Designing an antibody Fv against a bacterial DUF2442 domain-containing protein

Target sequence: MIDVEVTDDELIVGLADGRVISAPLLWFPRLSYGTVAERNNFVIQRTSIHWPDLDEDIGVETLLLGRGLGERPESFQRWLEQRNKIYA

Starting Fv, numbered sequentially along each chain: VH: QVQLVQSGAEVKKPGASVKVSCETSGYTFTNYDISWVRQAPGHGLEWMGWIAVYYGVTNYAQKLQGRVTMTTDTSTSTAYMELRSLRSDDTAVYYCARTKMIGKTLAYWGQGTLVTVSS VL: DIQMTQSPSSVSASVGDRVTITCRASQGIDKYLAWFQHKPGKAPKLLIYAASKLQSGVPSRFSGSGSGTDFTLTISSLQPEDFATYYCQQYYSLLYTFGQGTRLEIK

A model of the two together, with the target as the first chain:
Amino acid sequence: MIDVEVTDDELIVGLADGRVISAPLLWFPRLSYGTVAERNNFVIQRTSIHWPDLDEDIGVETLLLGRGLGERPESFQRWLEQRNKIYA
Amino acid sequence: QVQLVQSGAEVKKPGASVKVSCETSGYTFTNYDISWVRQAPGHGLEWMGWIAVYYGVTNYAQKLQGRVTMTTDTSTSTAYMELRSLRSDDTAVYYCARTKMIGKTLAYWGQGTLVTVSS
Amino acid sequence: DIQMTQSPSSVSASVGDRVTITCRASQGIDKYLAWFQHKPGKAPKLLIYAASKLQSGVPSRFSGSGSGTDFTLTISSLQPEDFATYYCQQYYSLLYTFGQGTRLEIK
Repeated sequence: MIDVEVTDDELIVGLADGRVISAPLLWFPRLSYGTVAERNNFVIQRTSIHWPDLDEDIGVETLLLGRGLGERPESFQRWLEQRNKIYA
Repeated sequence: QVQLVQSGAEVKKPGASVKVSCETSGYTFTNYDISWVRQAPGHGLEWMGWIAVYYGVTNYAQKLQGRVTMTTDTSTSTAYMELRSLRSDDTAVYYCARTKMIGKTLAYWGQGTLVTVSS
Repeated sequence: DIQMTQSPSSVSASVGDRVTITCRASQGIDKYLAWFQHKPGKAPKLLIYAASKLQSGVPSRFSGSGSGTDFTLTISSLQPEDFATYYCQQYYSLLYTFGQGTRLEIK
């Protein structure tokens, strides 16, 4: 992975071999509910992308297989609750 | 065109519950969230919470935690807000509104539902 | 919660006047601020989002500015239909909050 863009609707990833993969942003709830600044604060790793402000990791394997949402609603709910504590 | 149509006015006694419906049309229901906002007489707007329809996840205002439940029925594109253990200060007009965090906030609103809580 | 404080609480003005309403957040909210107009018996109407972007169908006499903690709604030349209550709302956190409102009345 050599390039990453997060739009309002898609996660777009450029690969070293020249391919471009996009996935619906709705597959990734922490990205869907992050601010533009949080979505843009990512670290490209060897086989994944990490968003430190959202505590999110998305692997190349997930994107290549075309899989939908991997995070369970209960896990997302806990993430929301922790995030809400910042503003309480 | 996006449309949110709410259920009719309700009169309740203290201690009862109320469930307001919000039937949506003109967009893909699961792609957006539904917020609920109320206004008591002589008061400002108060956000109550939202339901993330796609994920089935809710986020409630801290003041209402434990008394409110927001649900959806995707087969009818309808959102519901239930408020339990009603008090006289829950008398208000209740609105549903469509939202998505990034971009525009509460751009599309229902017509409002008056809920009166009196003894 | 992020608290939103509006000023003034009410304004008395005449048609044609310039009106400025301010909103202050208890912490930085970047540009995640919206302005609403609310008239009795009607749903609130979105005027401005992202601090300064005009919602479709809203007259250009409405404008918004600010970022961080301090925000302003300006009506450049008041019209009879602009007498209403105005609210700011933050959507920076997922726990949205409104300001207390500013009532704009006929002088």

All structures and binding effects here are computed predictions, and none is an experimental finding.

Mutant 1. Heavy I102V + light Y32F + light L95N is expected to be a much weaker binder than the starting design, our first incumbent. Heavy I102 lies against target D8, T35, V36 and R39, whereas the shorter valine only grazes target S32. Light F32 still meets target T35 but lacks the hydroxyl for tyrosine's hydrogen bond to the target V36 backbone. Light N95 hardly reaches target N84. All the swaps cost contacts, so none can be singled out.

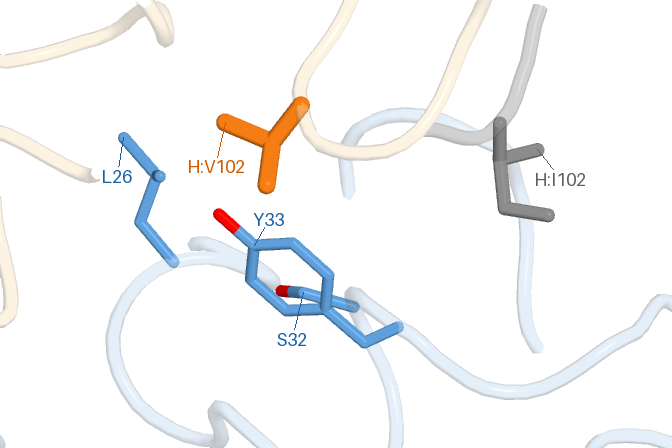
Heavy I102V near target L26, S32 and Y33, with the old binder laid onto the new pose and, as in every close-up, the old side chain gray, the new one orange and target residues blue. Only one of the repeated predictions is pictured each time, with dashes for its possible hydrogen bonds; the discussion ignores those that don't recur across predictions.

Mutant 2. Heavy Y55P is strongly disfavored by the calculation. This CDR-H2 tyrosine covers target L26, P29, Y33 and F76, and hydrogen-bonds to target S32 and the L26 backbone. Proline merely brushes target P73, and the pose shifts. A short residue that also constrains the loop probably cannot fill this largely hydrophobic patch.

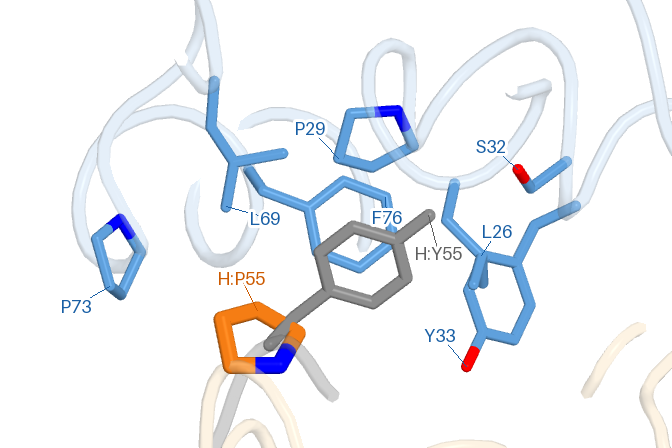
Heavy Y55P with target L26, P29, S32, Y33, L69, P73 and F76.

Mutant 3. Heavy Y54L is predicted to be tolerated, with no clear gain, so the incumbent stays. Leucine keeps the tyrosine's contact with target L26 and adds L69, but neighboring heavy Y55 loses some of its interactions. These changes may cancel, and an aromatic ring seems unnecessary at heavy 54.

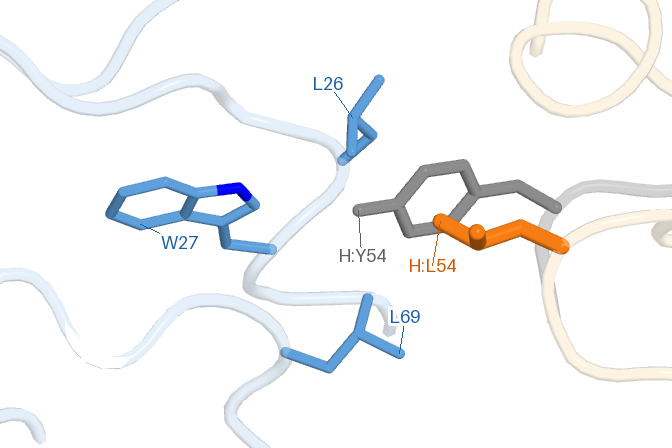
Heavy Y54L beside target L26, W27 and L69.

Mutant 4. Heavy I102M is computed to be favorable and becomes the incumbent. In CDR-H3, methionine gives up isoleucine's contacts with target D8, V36 and R39, keeps T35 and gains Y33. Heavy N31 and M101 also come to rest on target L26. A flexible, unbranched side chain may let the loop settle better around target Y33.

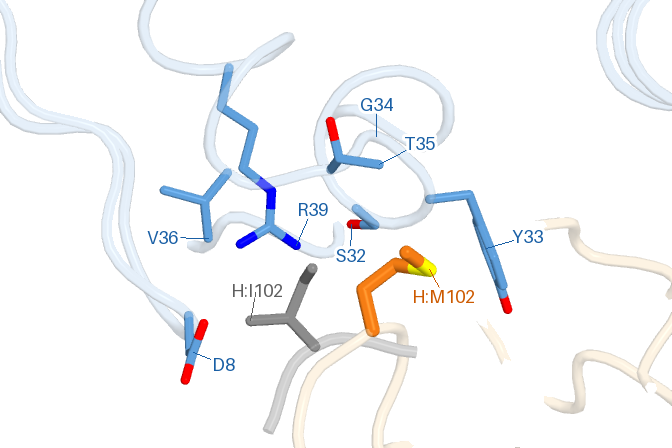
Heavy I102M among target D8, S32, Y33, G34, T35, V36 and R39.

Mutant 5. Heavy Y55K + heavy M101V + light Y32F is predicted to be severely damaging. No reliable pose emerges, so we can reason only from the old contacts. Lysine would bring a charge to the hydrophobic patch under heavy Y55, valine shortens a side chain lying on target L26, S32 and Y33, and phenylalanine cannot hydrogen-bond to the target V36 backbone. Any of these could contribute.

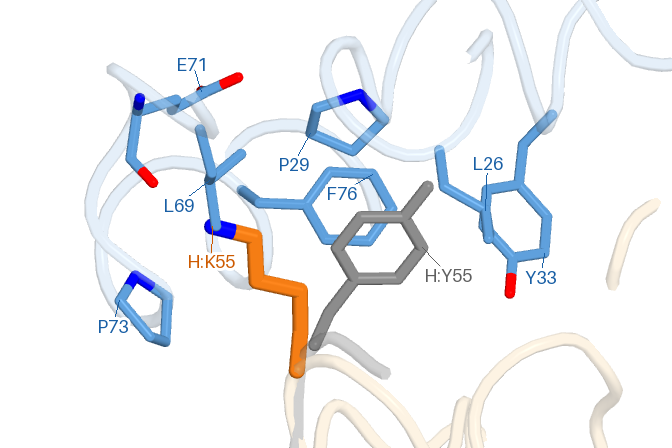
Heavy Y55K, laid onto the earlier design's pose, with target L26, P29, Y33, L69, E71, P73 and F76.

Mutant 6. Heavy D33N + heavy Y54F + light L94F is predicted to destabilize the complex greatly. Heavy N33 retains the hydrogen bond to target Y33 but no longer packs against it, while heavy F54 stays on target L26. Light F94 adds target W79 and R83 to leucine's partners, Y33 and L80. These contacts do not readily explain so large a drop.

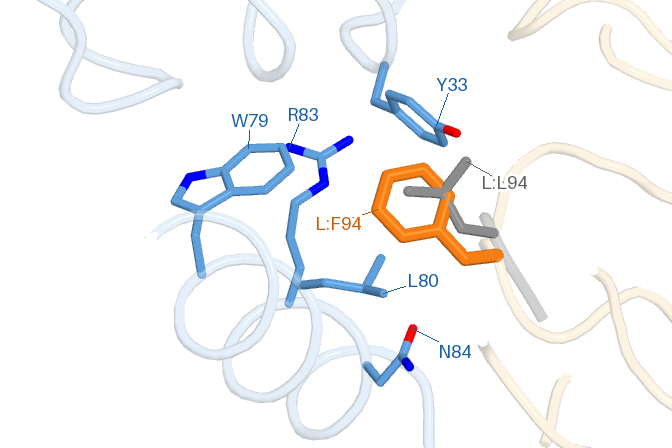
Light L94F with target Y33, W79, L80, R83 and N84.

Mutant 7. The calculation heavily disfavors heavy D33L + heavy V57I + light L95Y, and cannot place it on the target with confidence. Leucine cannot make the hydrogen bond from heavy D33 to target Y33. The other swaps add bulk where heavy V57 meets target P73, F76 and Q77 and where light L95 meets target N84. Lost bonding and crowding are both plausible causes.

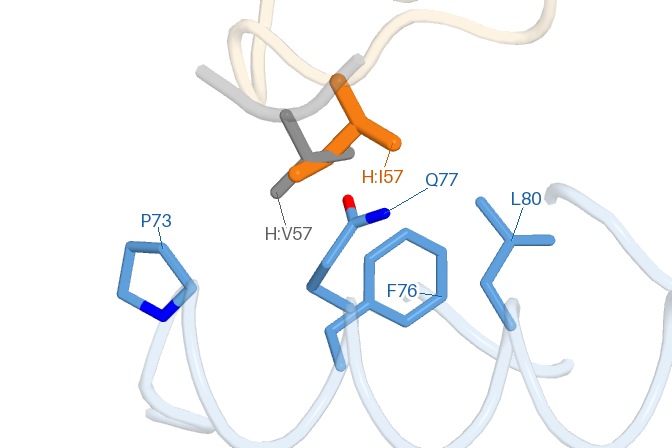
Heavy V57I with target P73, F76, Q77 and L80.

Mutant 8. Heavy D33E + heavy Y54T + light L94I is expected to be a far weaker binder. The longer glutamate still hydrogen-bonds to target Y33 but stops packing on it, and the small threonine scarcely reaches target L26. Light I94 keeps leucine's contacts and adds target N84, yet heavy W50 and N59 both lose target L80. Looser packing across several sites may be responsible.

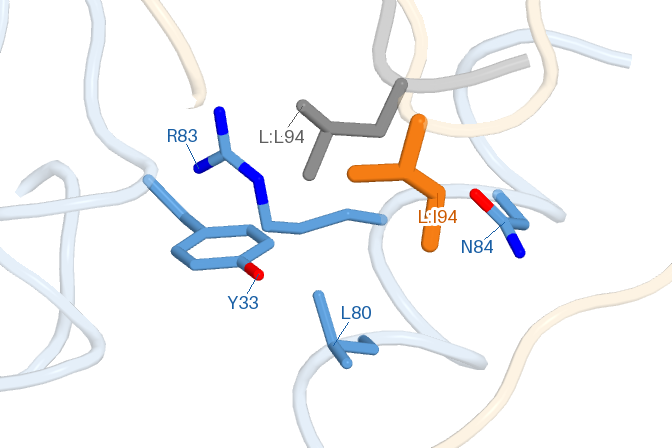
Light L94I beside target Y33, L80, R83 and N84.

Mutant 9. Light Y32E is computed to be unfavorable. The CDR-L1 tyrosine rests on target T35 and hydrogen-bonds to the V36 backbone, while glutamate only skims both. This lone swap suggests that the ring and hydroxyl together suit the site, though the new charge may also matter.

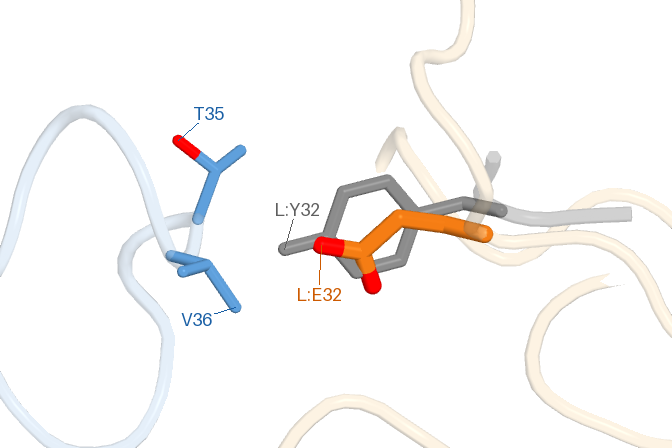
Light Y32E next to target T35 and V36.

Mutant 10. Heavy V57I + light Q27E + light L94I is predicted to be damaging. Heavy I57 loses target Q77, and light E27 gives up a marginal contact with target Y87. Light I94 leaves target Y33 for N84 and I86, while keeping L80. Despite new hydrogen bonds to target Q77 and N84, heavy-chain packing on target Y33 and L80 thins, which may outweigh them.

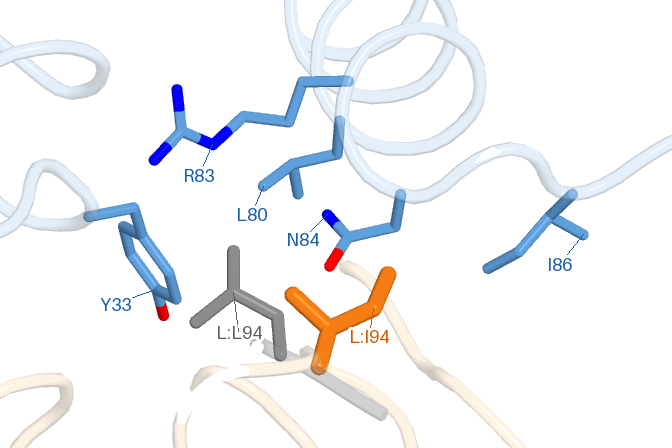
Light L94I with target Y33, L80, R83, N84 and I86.

Mutant 11. Heavy Y54E + heavy N59A + light S93G is computed to be highly unfavorable, and yields no trustworthy pose. Heavy Y54 sits on target L26, an unlikely partner for glutamate. Alanine removes the amide with which heavy N59 hydrogen-bonds to target N84, and glycine removes the light-chain side chain against target Y87. Their separate effects are unknown.

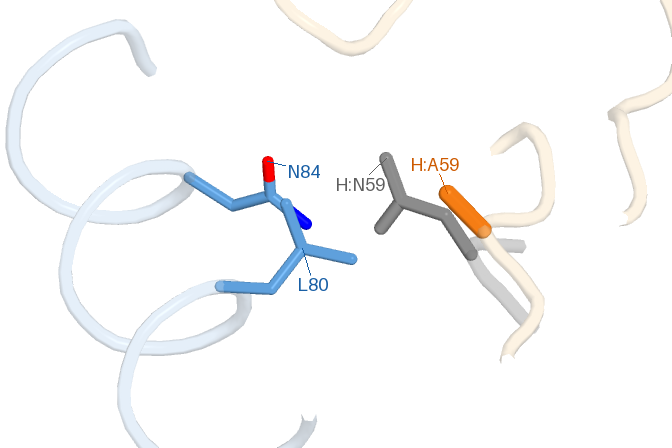
Heavy N59A near target L80 and N84.

Mutant 12. Heavy W50F + heavy M102Q + heavy K104H is predicted to stabilize the complex and is carried forward. Phenylalanine keeps tryptophan's contact with target Y33 but loses L80. Heavy Q102 stays on target Y33, trades T35 for G34, and uses its backbone to hydrogen-bond with target R39 and the S32 backbone. Heavy H104 just reaches target D8, where lysine had no lasting contact. Better anchoring of CDR-H3 is a plausible reason, but no swap is tested alone.

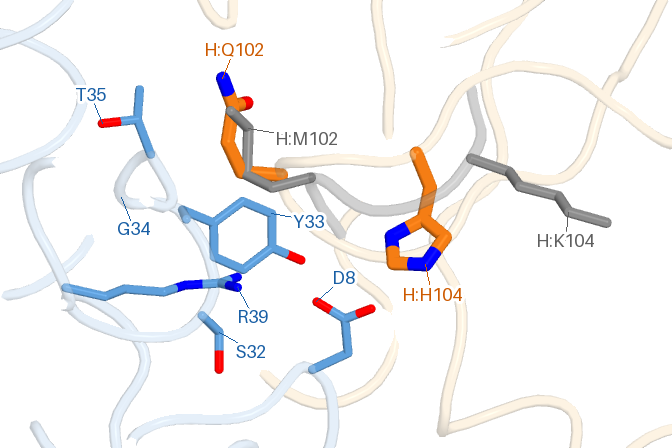
Heavy M102Q + heavy K104H with target D8, S32, Y33, G34, T35 and R39.

Mutant 13. Heavy V57S is expected to be a weaker binder than the new incumbent. Valine nestles against target P73, F76 and Q77, and serine keeps only F76. A small polar side chain probably covers this helix face too poorly. Isoleucine also lost Q77 in mutant 10, so valine's size may be a particularly good match.

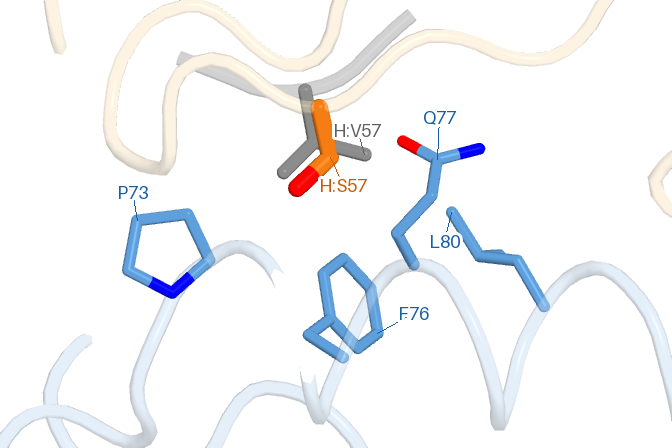
Heavy V57S facing target P73, F76, Q77 and L80.

Mutant 14. Heavy F50L + light Y92H + light S93Y is strongly disfavored by the calculation. Heavy L50 loses phenylalanine's contact with target Y33, and light H92 keeps target T35 but lets go of Y87. Light Y93 spans T35 and Y87, while light Y32 loses its hydrogen bond to the target V36 backbone. The new tyrosine apparently cannot compensate for the combined losses.

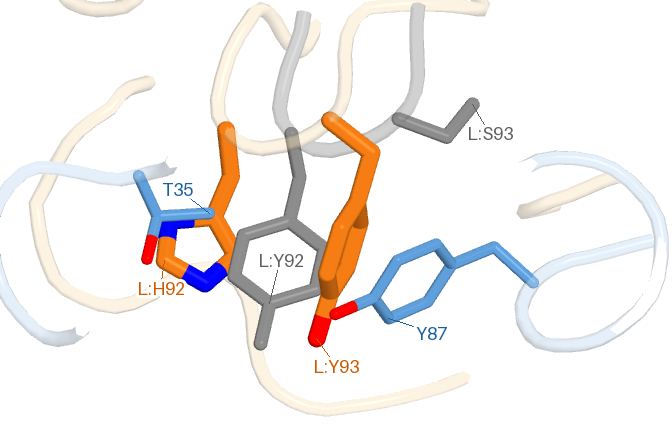
Light Y92H + light S93Y with target T35 and Y87.

Mutant 15. Heavy M101N + heavy H104K + light S93I is predicted to destabilize the complex. Asparagine keeps methionine's contact with target Y33 and gains hydrogen bonds to the target S32 and G34 backbone, but heavy Q102 slips off target Y33. Lysine loses the faint contact with target D8, and isoleucine, like serine, rests on target Y87. The cause is unclear, but added hydrogen bonds do not guarantee a predicted gain.

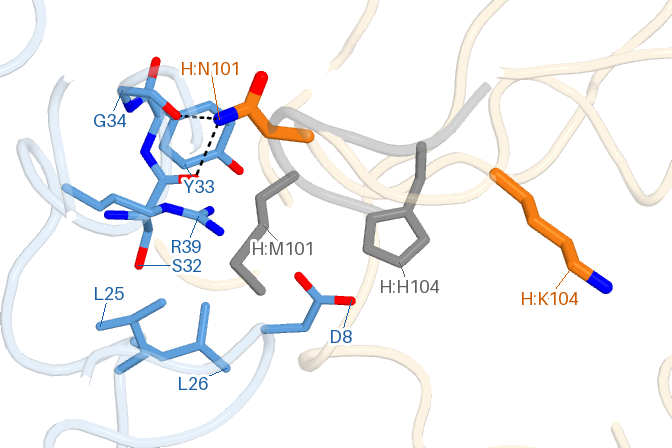
Heavy M101N + heavy H104K with target D8, L25, L26, S32, Y33, G34 and R39.

Mutant 16. Heavy N31R + heavy Y54L + heavy Y55L is predicted to be advantageous and replaces the incumbent. Arginine keeps asparagine's contact with target L26, and heavy L54 covers target L26 and L69. Heavy L55 gives up tyrosine's hydrogen bonds and its contacts with target L26 and Y33, lying instead on P29, L69, E71 and F76. Hydrophobic coverage, which proline failed to supply, may thus matter more here than the hydroxyl. Y54L alone was neutral earlier, hinting that the gain involves the other swaps or the combination.

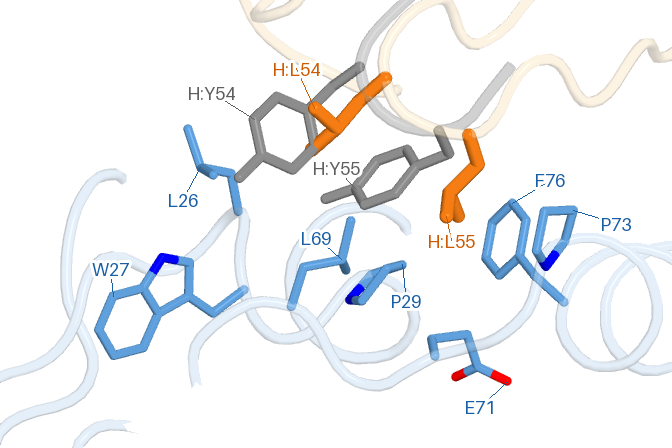
Heavy Y55L + heavy Y54L with target L26, W27, P29, L69, E71, P73 and F76.

Mutant 16 is the best design overall, with a confidently modelled interface, and is expected to be a much stronger binder than the start. It carries heavy N31R + W50F + Y54L + Y55L + I102Q + K104H, with the light chain unchanged.

Final sequences: VH: QVQLVQSGAEVKKPGASVKVSCETSGYTFTRYDISWVRQAPGHGLEWMGFIAVLLGVTNYAQKLQGRVTMTTDTSTSTAYMELRSLRSDDTAVYYCARTKMQGHTLAYWGQGTLVTVSS VL: DIQMTQSPSSVSASVGDRVTITCRASQGIDKYLAWFQHKPGKAPKLLIYAASKLQSGVPSRFSGSGSGTDFTLTISSLQPEDFATYYCQQYYSLLYTFGQGTRLEIK

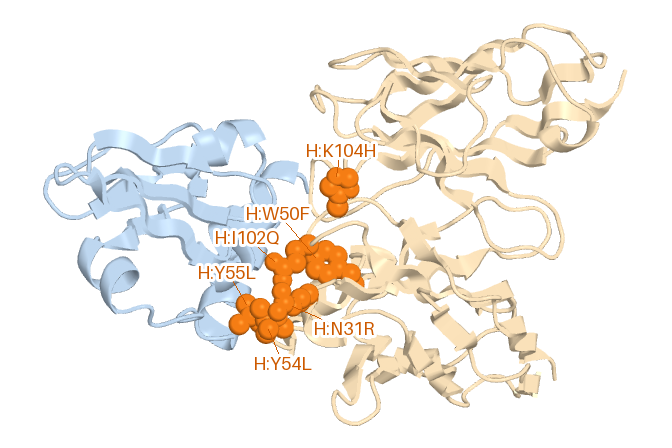
The final complex, with the target pale blue, the binder pale orange and side chains that differ from the start as orange spheres.

What does this target want? The predictions favor surrounding target Y33 with aspartate at heavy 33, an aromatic ring at heavy 50 and leucine at light 94. At heavy 102 they favor a flexible, unbranched side chain: methionine or, in the best design, a glutamine that hydrogen-bonds to target S32. The patch formed by target L26, P29, L69 and F76 suits sizeable hydrophobic residues at heavy 54 and 55, with valine at heavy 57 against target P73, F76 and Q77. The best design also retains light Y32 at target T35 and V36, heavy N59 and light L95 at target N84, and light Y92 and S93 at target Y87.

The calculations argue most directly against proline at heavy 55, serine at heavy 57 and glutamate at light 32. Charges at heavy 54 or 55, and replacements for heavy D33 or light L94, also look risky, although that evidence comes only from combined swaps.